User: The target is 7,8-dihydroneopterin aldolase from Bacteroidota: MQITIKLKKMRFYAYHGLLPQERITGNNFVVEIIFTADVARSLESDNVDDTINYAAVYNLVKAEMAKPSRLLEHVAGRIFSKIKASFPEITSLKVALAKLNPPVGGEVDASEVIITDNGHPQL

The starting minibinder is: GERRLSPAELRRRIRALAAEYAEEEGPPDYEEPEGSSEEAALEELKRSKSPLDRRLYRLLKEVAKNRDMKDEYAAILRAIARILRRRAREEAQ

Co-folded model of the target and the binder:
């Protein structure tokens, strides 16, 4: 049996960006995480929800969002790698990182990077 | 009177002023620990002889009046606190 869990629209104020002033002004970001895990061992205990600690996932994301990078894919890559390393029971992972109102010279609601594995994490 | 800049105008002015800071001082170094509080950074800007610091102080006072910009206000002060700490360290050398 597999469970898919989603942490929807985690909001952060952070300083990622290519423009130097972005390190001072910051911007709003939204992170969404979707993962699938095998819960066969957890079905025999009351701690099914404790096998993947949602607060630990959130805090991991928060820690990486606090480390500015120039490229959004670099930040999303760190989040992806750290989640895979911390929760080896995860069989599928998608990380979506959006910068809201990006400074692109026009009106754009968000720029978003999405990283997903192809079902073969560790490879 | 009671003239208040819109959030859009405040953001435009903040971006311009932040670009001046980044050009003149360099961006903050986020590998260093945070040193001072937001309140201490604001007070340091208020008493600074730097025209850039004083302009930022006045602009931040206007930003503080807008509830929609509370995250921006806090973020800018934390970033500026890092710059001010670096400046003080370099002056002590």
């Amino acid at each position: 049996m597999q469970i898919t869990i989603k942490l929807k629209k985690m909001r952060f104020y952070a300083y990622h960006g290519l423009l130097p002033q972005e390190r001072i002004t910051g911007n709003n970001f939204v992170v969404e995480i979707i993962f699938t895990a095998d819960v066969a061992r957890s079905l025999e205990s009351d701690n099914v929800d404790d096998t993947i600690n949602y607060a630990a996932v959130y805090n991991l994301v928060k820690a990486e969002m606090a480390k500015p990078s120039r490229l959004l894919e670099h930040v999303a890559g760190r989040i992806f790698s750290k989640i895979k390393a911390s929760f080896p029971e995860i069989t599928s992972l998608k990380v979506a990182l959006a910068k809201l109102n990006p400074p692109v010279g026009g009106e754009v609601d968000a720029s978003e990077v999405i990283i997903t594995d192809n079902g073969h994490p560790q490879l | 009177g009671e003239r208040r800049l819109s959030p859009a105008e405040l953001r435009r002015r903040i971006r311009a002023l932040a670009a001046e800071y980044a050009e003149e001082e360099g961006p903050p170094d986020y590998e260093e620990p945070e040193g001072s509080s937001e309140e201490a950074a604001l007070e340091e800007l208020k008493r600074s002889k730097s025209p850039l610091d004083r302009r930022l102080y006045r602009l931040l006072k206007e930003v503080a009046k807008n509830r929609d910009m509370k995250d921006e206000y806090a973020a800018i002060l934390r970033a500026i606190a890092r710059i001010l700490r670096r400046r003080a360290r370099e002056e002590a050398q």

Where do they meet?

Model: The site centres on a short target helix carrying Pro20, Gln21, Arg23, Ile24 and Thr25, with Tyr13 and Tyr15 nearby. The binder surrounds target Ile24 with Ala18 from helix 1, Pro28 from the following loop, and Ile76, Ala79 and Ile83 from helix 4. Every structure and outcome here comes from computational prediction, with no assay behind it. Each variant is compared with the reference, meaning the best design so far.

User: What do p.Ala18Lys and p.Glu72Asp do to the starting binder?

Model: Predicted affinity falls sharply. In the reference, Ala18 lies against target Gln21 and Ile24, while Glu72 in helix 4 meets target Tyr13. The variant cannot be placed reliably on the target, so its contacts are unknown, and the pair doesn't reveal which edit is responsible.

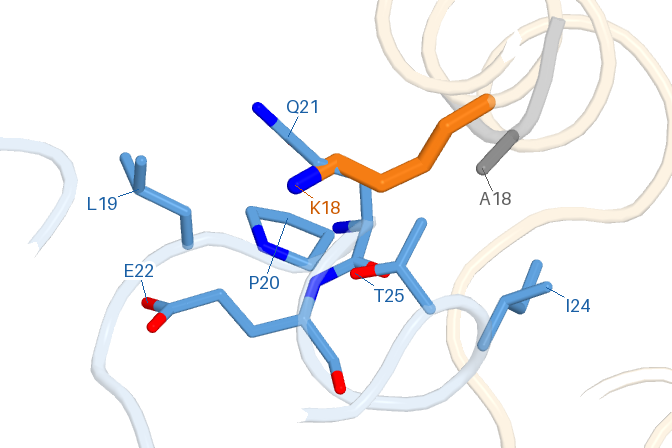
The p.Ala18Lys edit is overlaid on the reference pose, with the old side chain gray, the new one orange, and target residues including Gln21 and Ile24 blue. Dashes in these pictures mark polar contacts in a single prediction; a bond that most other predictions lack is treated as absent in the text.

User: What about p.Ile76Ala?

Model: Predicted binding is greatly reduced. Ile76 rests against target Ile24, which alanine hardly reaches, and binder Pro27 loses target Arg23. Helix 1 gains contacts, with Arg11 meeting target Asn101, Ile14 meeting target Thr25, and Arg15 hydrogen bonding to target Asn27. These apparently cannot replace the hydrophobic bulk removed from helix 4.

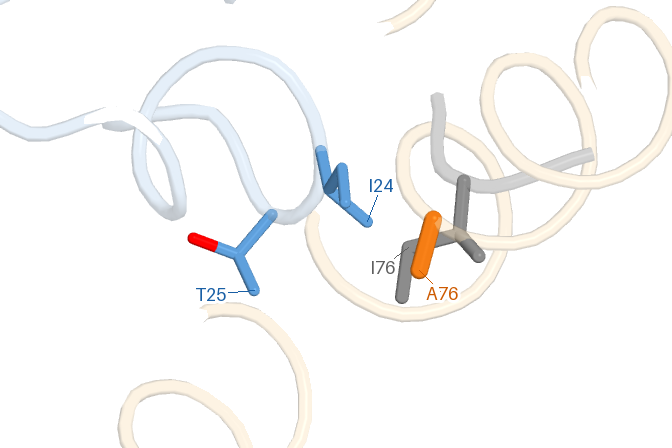
The p.Ile76Ala edit is shown beside target Ile24 and Thr25.

User: And p.Glu72Asn?

Model: Predicted binding is essentially unchanged, so the edit isn't kept. Asn72 stays against target Tyr13 and adds a hydrogen bond to it. Binder Arg15 engages target Pro103 and the Asn101 backbone, and binder Ile14 reaches target Thr25, but binder Ile76 leaves target Ile24. The gains and the loss may offset each other.

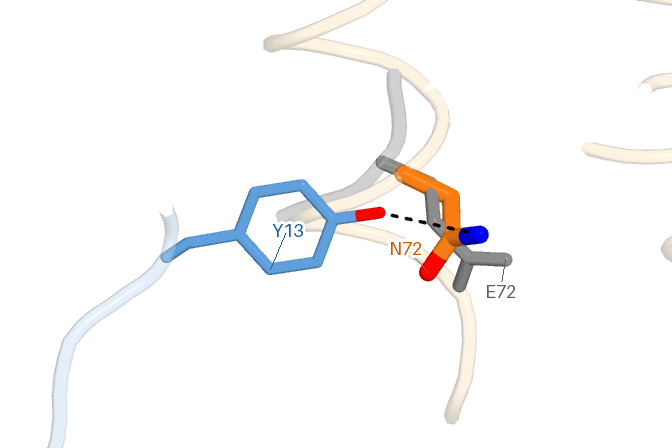
The p.Glu72Asn edit appears with target Tyr13.

User: How does p.Glu72Asp fare alone?

Model: It is predicted to diminish binding severely. Glutamate lies against target Tyr13, whereas the aspartate variant has no dependable placement. The similarly sized asparagine is tolerated, so the trouble may be a negative charge held closer to the backbone. This edit alone could account for the earlier result with p.Ala18Lys.

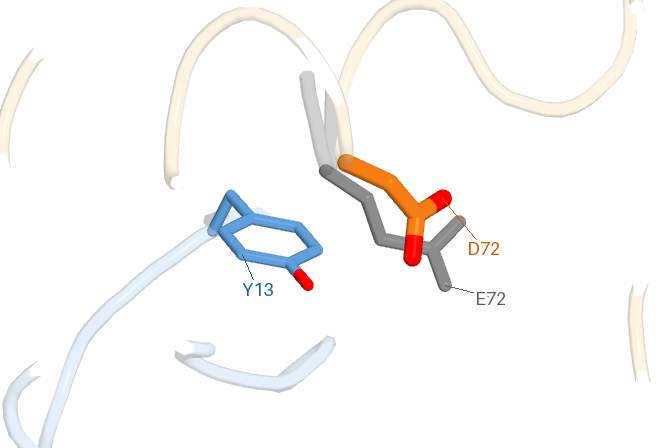
The p.Glu72Asp edit is superimposed on the reference pose near target Tyr13.

User: What happens with p.Ala75Tyr?

Model: Predicted affinity falls steeply. Ala75 in helix 4 nestles against target Tyr13 and Tyr15, and its backbone hydrogen bonds to Tyr15. No trustworthy complex emerges with tyrosine, probably because another ring cannot fit where the backbone approaches so closely.

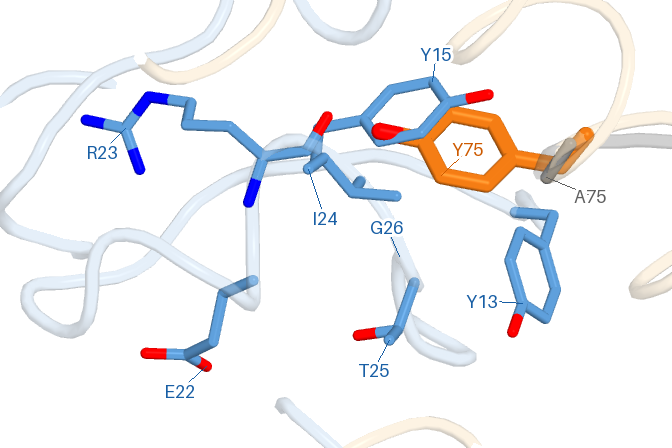
The p.Ala75Tyr edit is laid onto the reference pose among target residues including Tyr13, Tyr15 and Ile24.

User: And p.Ile83Asn?

Model: Predicted binding is much reduced. Ile83 gives target Ile24 a hydrophobic partner, and with asparagine the binder's position becomes uncertain. A polar amide is likely a poor cover for that aliphatic side chain.

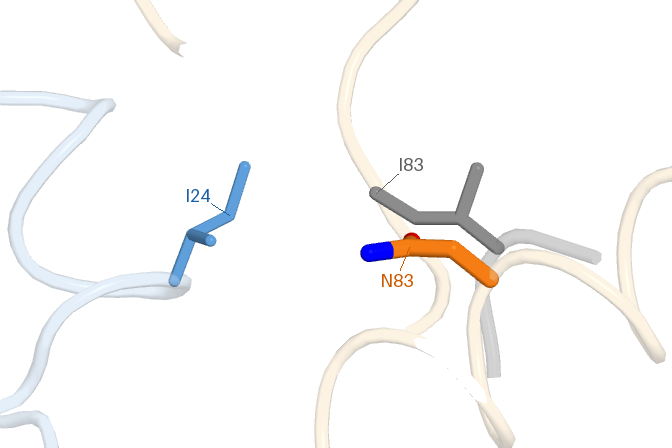
The p.Ile83Asn edit is overlaid on the reference pose beside target Ile24.

User: What of p.Ala18Glu with p.Asp71Tyr?

Model: Together they are predicted to diminish binding greatly. Ala18 normally touches target Gln21 and Ile24, and Asp71 in helix 4 touches target Tyr13. The variant yields no reliable arrangement. A charge beside Ile24 or crowding at Tyr13 could be responsible, but the effects aren't separated.

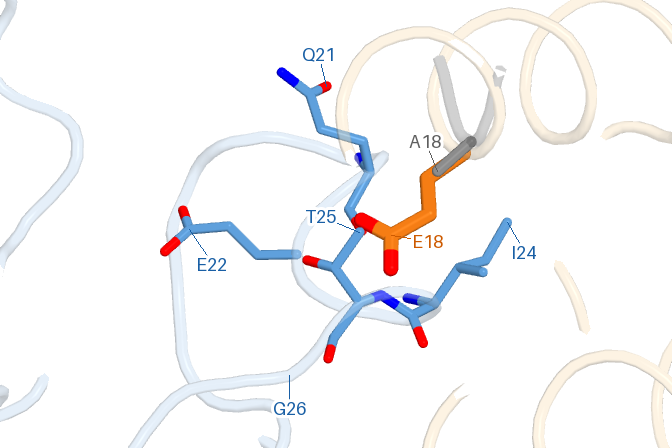
The p.Ala18Glu edit is set on the reference pose near target residues including Gln21, Ile24 and Thr25.

User: How about p.Pro27Gln with p.Glu72Thr?

Model: There is a large fall in predicted affinity. In the reference, loop residue Pro27 meets target Arg23 and Glu72 meets target Tyr13; the variant's contacts cannot be assigned with confidence. Glutamine may loosen the loop, and branched threonine may suit helix 4 poorly, though neither is isolated here.

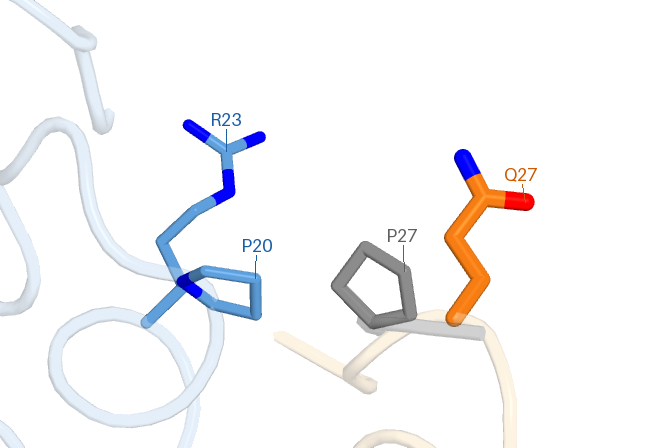
The p.Pro27Gln edit is shown with target Pro20 and Arg23.

User: What does p.Arg15Ile do?

Model: Predicted binding is strongly reduced, and no convincing placement remains. Arg15 in helix 1 only grazes target Gln21 and Thr25 in the reference, so those contacts don't explain the drop. It does form hydrogen bonds to the target in other variants, which an isoleucine side chain cannot do.

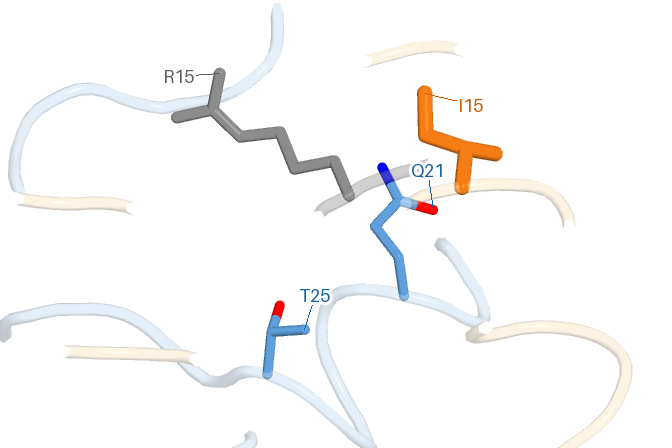
The p.Arg15Ile edit appears beside target Gln21 and Thr25.

User: And p.Glu72Pro with p.Ala79Ser?

Model: Predicted affinity falls a long way. Glu72 and Ala79 contact target Tyr13 and Ile24 respectively, and the altered complex is too uncertain to read. Proline can disrupt a helix, while serine brings a hydroxyl to a hydrophobic contact, so either could contribute.

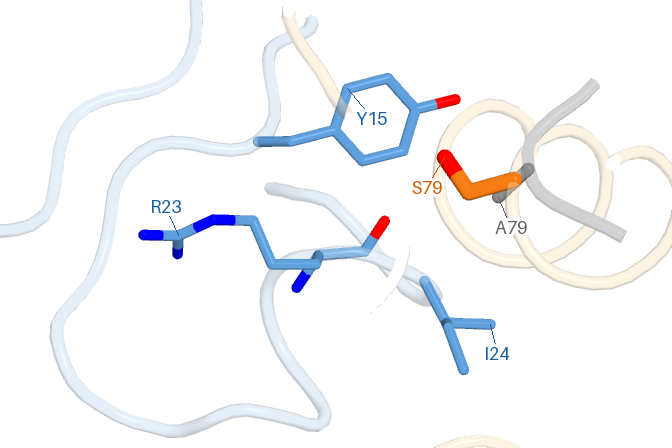
The p.Ala79Ser edit is superimposed on the reference pose with target Tyr15, Arg23 and Ile24.

User: What about p.Ala79Tyr?

Model: This edit is predicted to diminish binding heavily. Alanine's methyl group fits against target Ile24, whereas tyrosine leaves the binder without a credible position. The space is probably too tight for a rigid ring.

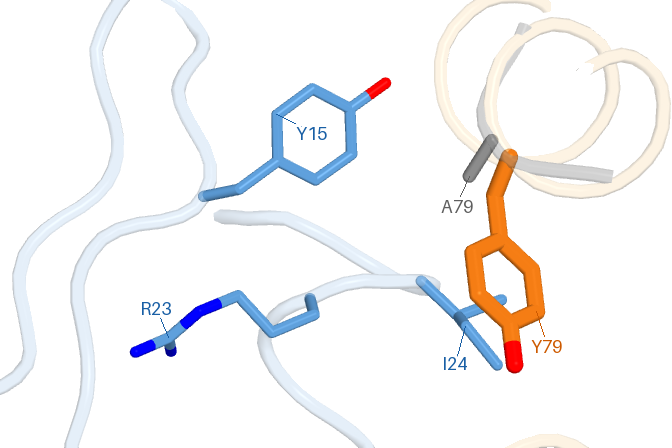
The p.Ala79Tyr edit is overlaid on the reference pose near target Tyr15, Arg23 and Ile24.

User: How do p.Ile14Leu and p.Pro27Val fare?

Model: Predicted affinity rises, and this variant becomes the reference. Val27 keeps the loop's contact with target Arg23 and also reaches target Pro20, a suitable nonpolar partner. Leu14 in helix 1, like isoleucine before it, only brushes target Thr25. Elsewhere, binder Arg15 hydrogen bonds to the backbone of target Asn101 and rests on Pro103, while binder Ile76 shifts from target Ile24 to Thr25. Valine makes the more visible change, but neither edit can take the credit alone.

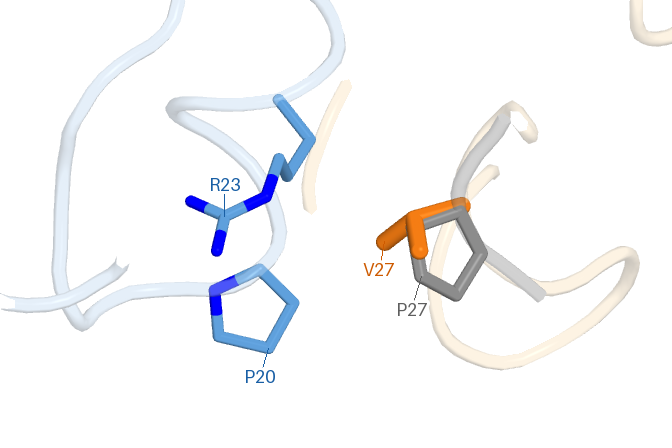
The p.Pro27Val edit is shown beside target Pro20 and Arg23.

User: What does p.Ala75Gly do on that background?

Model: It is predicted to boost binding, and it joins Leu14 and Val27 in the reference. Glycine gives up alanine's packing against target Tyr13 and Tyr15 but keeps the backbone hydrogen bond to Tyr15, and binder Arg11 now meets target Asn101. Removing the methyl may let the binder settle more comfortably, which fits the poor result with tyrosine here.

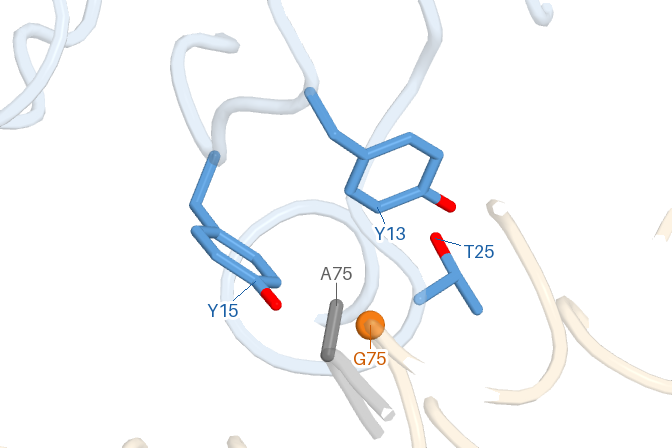
The p.Ala75Gly edit appears with target Tyr13, Tyr15 and Thr25.

User: And p.Val63Ile with p.Ile76Ala?

Model: Predicted binding is sharply reduced. Position 63 in helix 3 makes no consistent target contact with either side chain. Ala76 scarcely reaches target Thr25, where isoleucine rests. Binder Ala22 loses target Pro20, and binder Val27 and Pro28 lose target Arg23. In exchange, Leu14 meets target Thr25, Val27 meets target Ile24, and Glu72 hydrogen bonds to target Asn28. Its earlier result makes p.Ile76Ala a suspect, though p.Val63Ile may contribute.

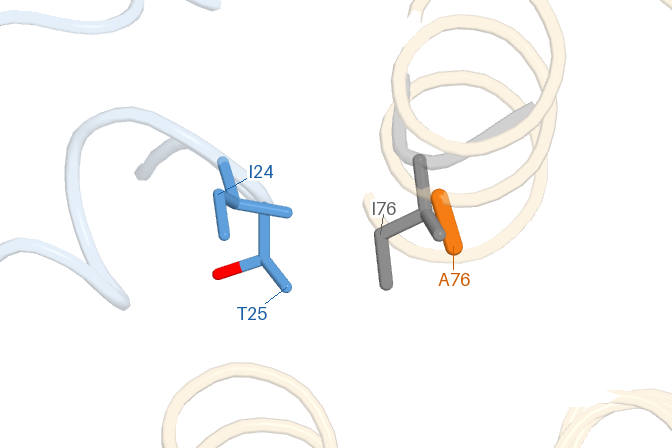
The p.Ile76Ala edit is drawn with target Ile24 and Thr25.

User: What happens with p.Arg11Leu?

Model: Predicted affinity falls drastically. Arg11 in helix 1 lies against target Asn101 in the reference, and the leucine variant has no well-defined docking position. A shorter, nonpolar side chain plausibly suits this polar loop residue less well.

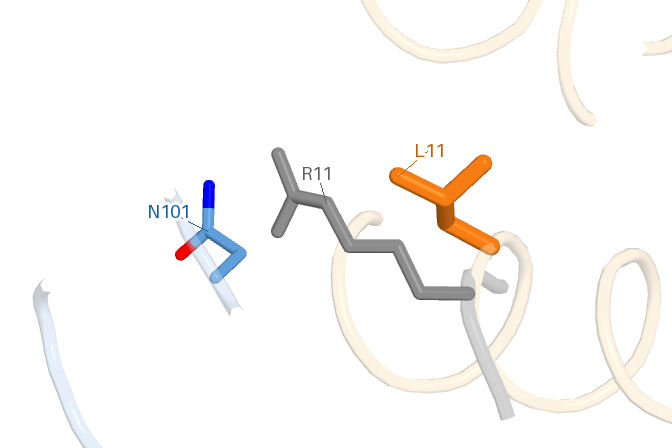
The p.Arg11Leu edit is laid onto the reference pose beside target Asn101.

User: What about combining p.Glu72Asp and p.Ile76Ala?

Model: The pair is predicted to diminish binding greatly, as each does alone in the starting design. Asp72 trades contact with target Tyr13 for a hydrogen bond to target Asn28, and Ala76 only skims target Thr25. Binder Pro28 loses target Arg23, and binder Ile83 loses target Ile24. The new bond seems a poor exchange for that packing.

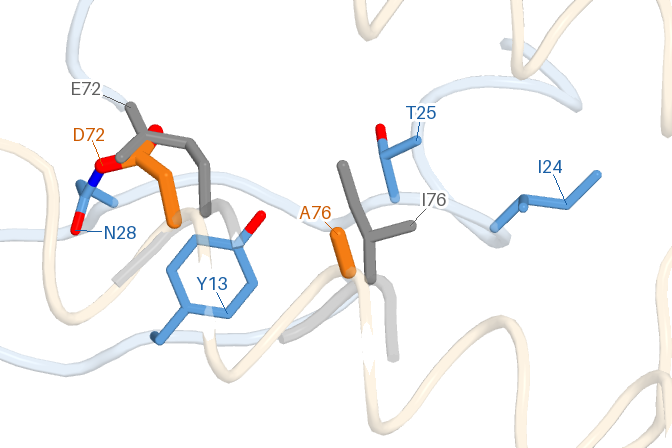
The p.Glu72Asp and p.Ile76Ala edits are shown with target Tyr13, Ile24, Thr25 and Asn28.

User: And p.Asp71Ser?

Model: Predicted binding is about the same, and the reference keeps Asp71. Serine touches target Tyr13 just as aspartate does, suggesting that this contact doesn't need a negative charge.

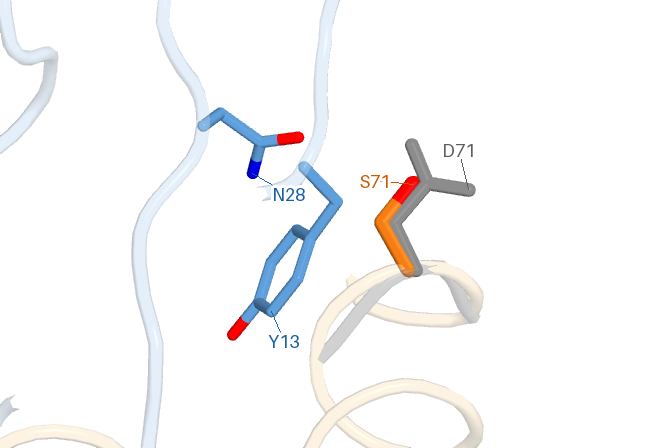
The p.Asp71Ser edit appears beside target Tyr13 and Asn28.

User: How do p.Tyr21His and p.Ala79Arg fare?

Model: Predicted affinity falls far below that of the reference. Position 21 in helix 1 only grazes target Ile24 with either ring. Arg79 keeps the contact with target Ile24, reaches Tyr15 and hydrogen bonds to the Arg23 backbone, while binder Arg15 bonds to target Asn27. However, binder Ala22 loses target Pro20, and binder Val27 and Pro28 lose target Arg23. The long arginine may displace the loop, although its effect isn't separated from histidine's.

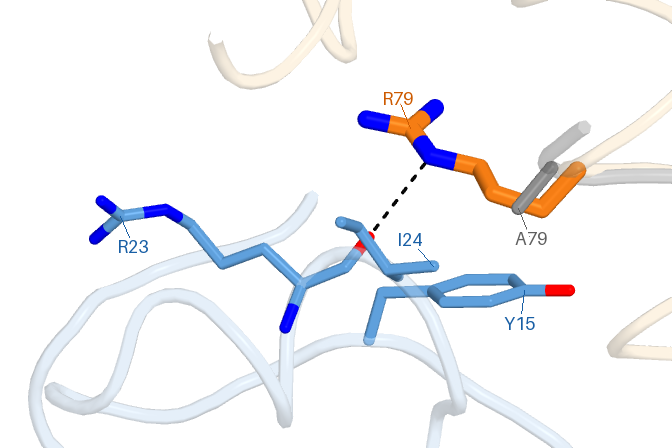
The p.Ala79Arg edit is shown with target Tyr15, Arg23 and Ile24.

User: Which design is best overall?

Model: The design carrying p.Ile14Leu, p.Pro27Val and p.Ala75Gly, whose predicted binding is greatly improved over the start, with a confidently modelled interface: GERRLSPAELRRRLRALAAEYAEEEGVPDYEEPEGSSEEAALEELKRSKSPLDRRLYRLLKEVAKNRDMKDEYAGILRAIARILRRRAREEAQ

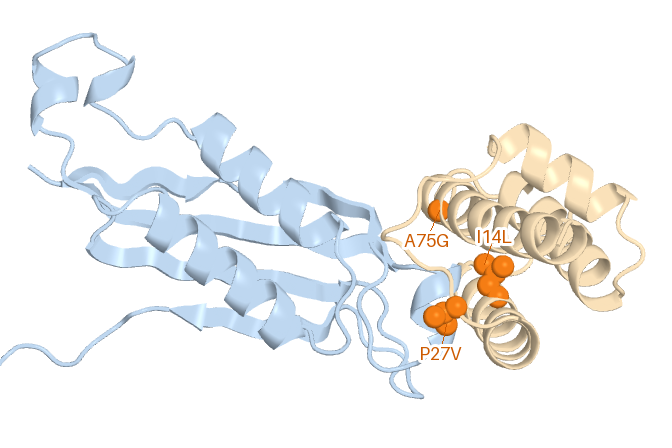
The whole final complex shows the target in pale blue, the binder in pale orange, and side chains that differ from the start as orange spheres.

User: What does this target want from a binder?

Model: The predictions favor a close, nonpolar fit around target Ile24 and Thr25, with bulk at binder Ile76 and Ile83 and a small residue at 79. Binder Ala18 belongs to that patch too, though it is never edited alone. At binder position 75, glycine is preferred, with its backbone bonded to target Tyr15.

In the binder's loop, Val27, Pro28 and the unedited Tyr30 cover target Arg23, with valine extending to target Pro20. Beside target Tyr13, binder position 71 accepts aspartate or serine, and 72 accepts glutamate or asparagine. Long, polar Arg11 and Arg15 are favored for reaching the target's Asn101 loop.

The predictions argue against tyrosine at 75 or 79, alanine at 76, asparagine at 83, aspartate at 72, and aliphatic replacements for those arginines. They also suggest that extra hydrogen bonds are not worth losing the packing around the target's short helix.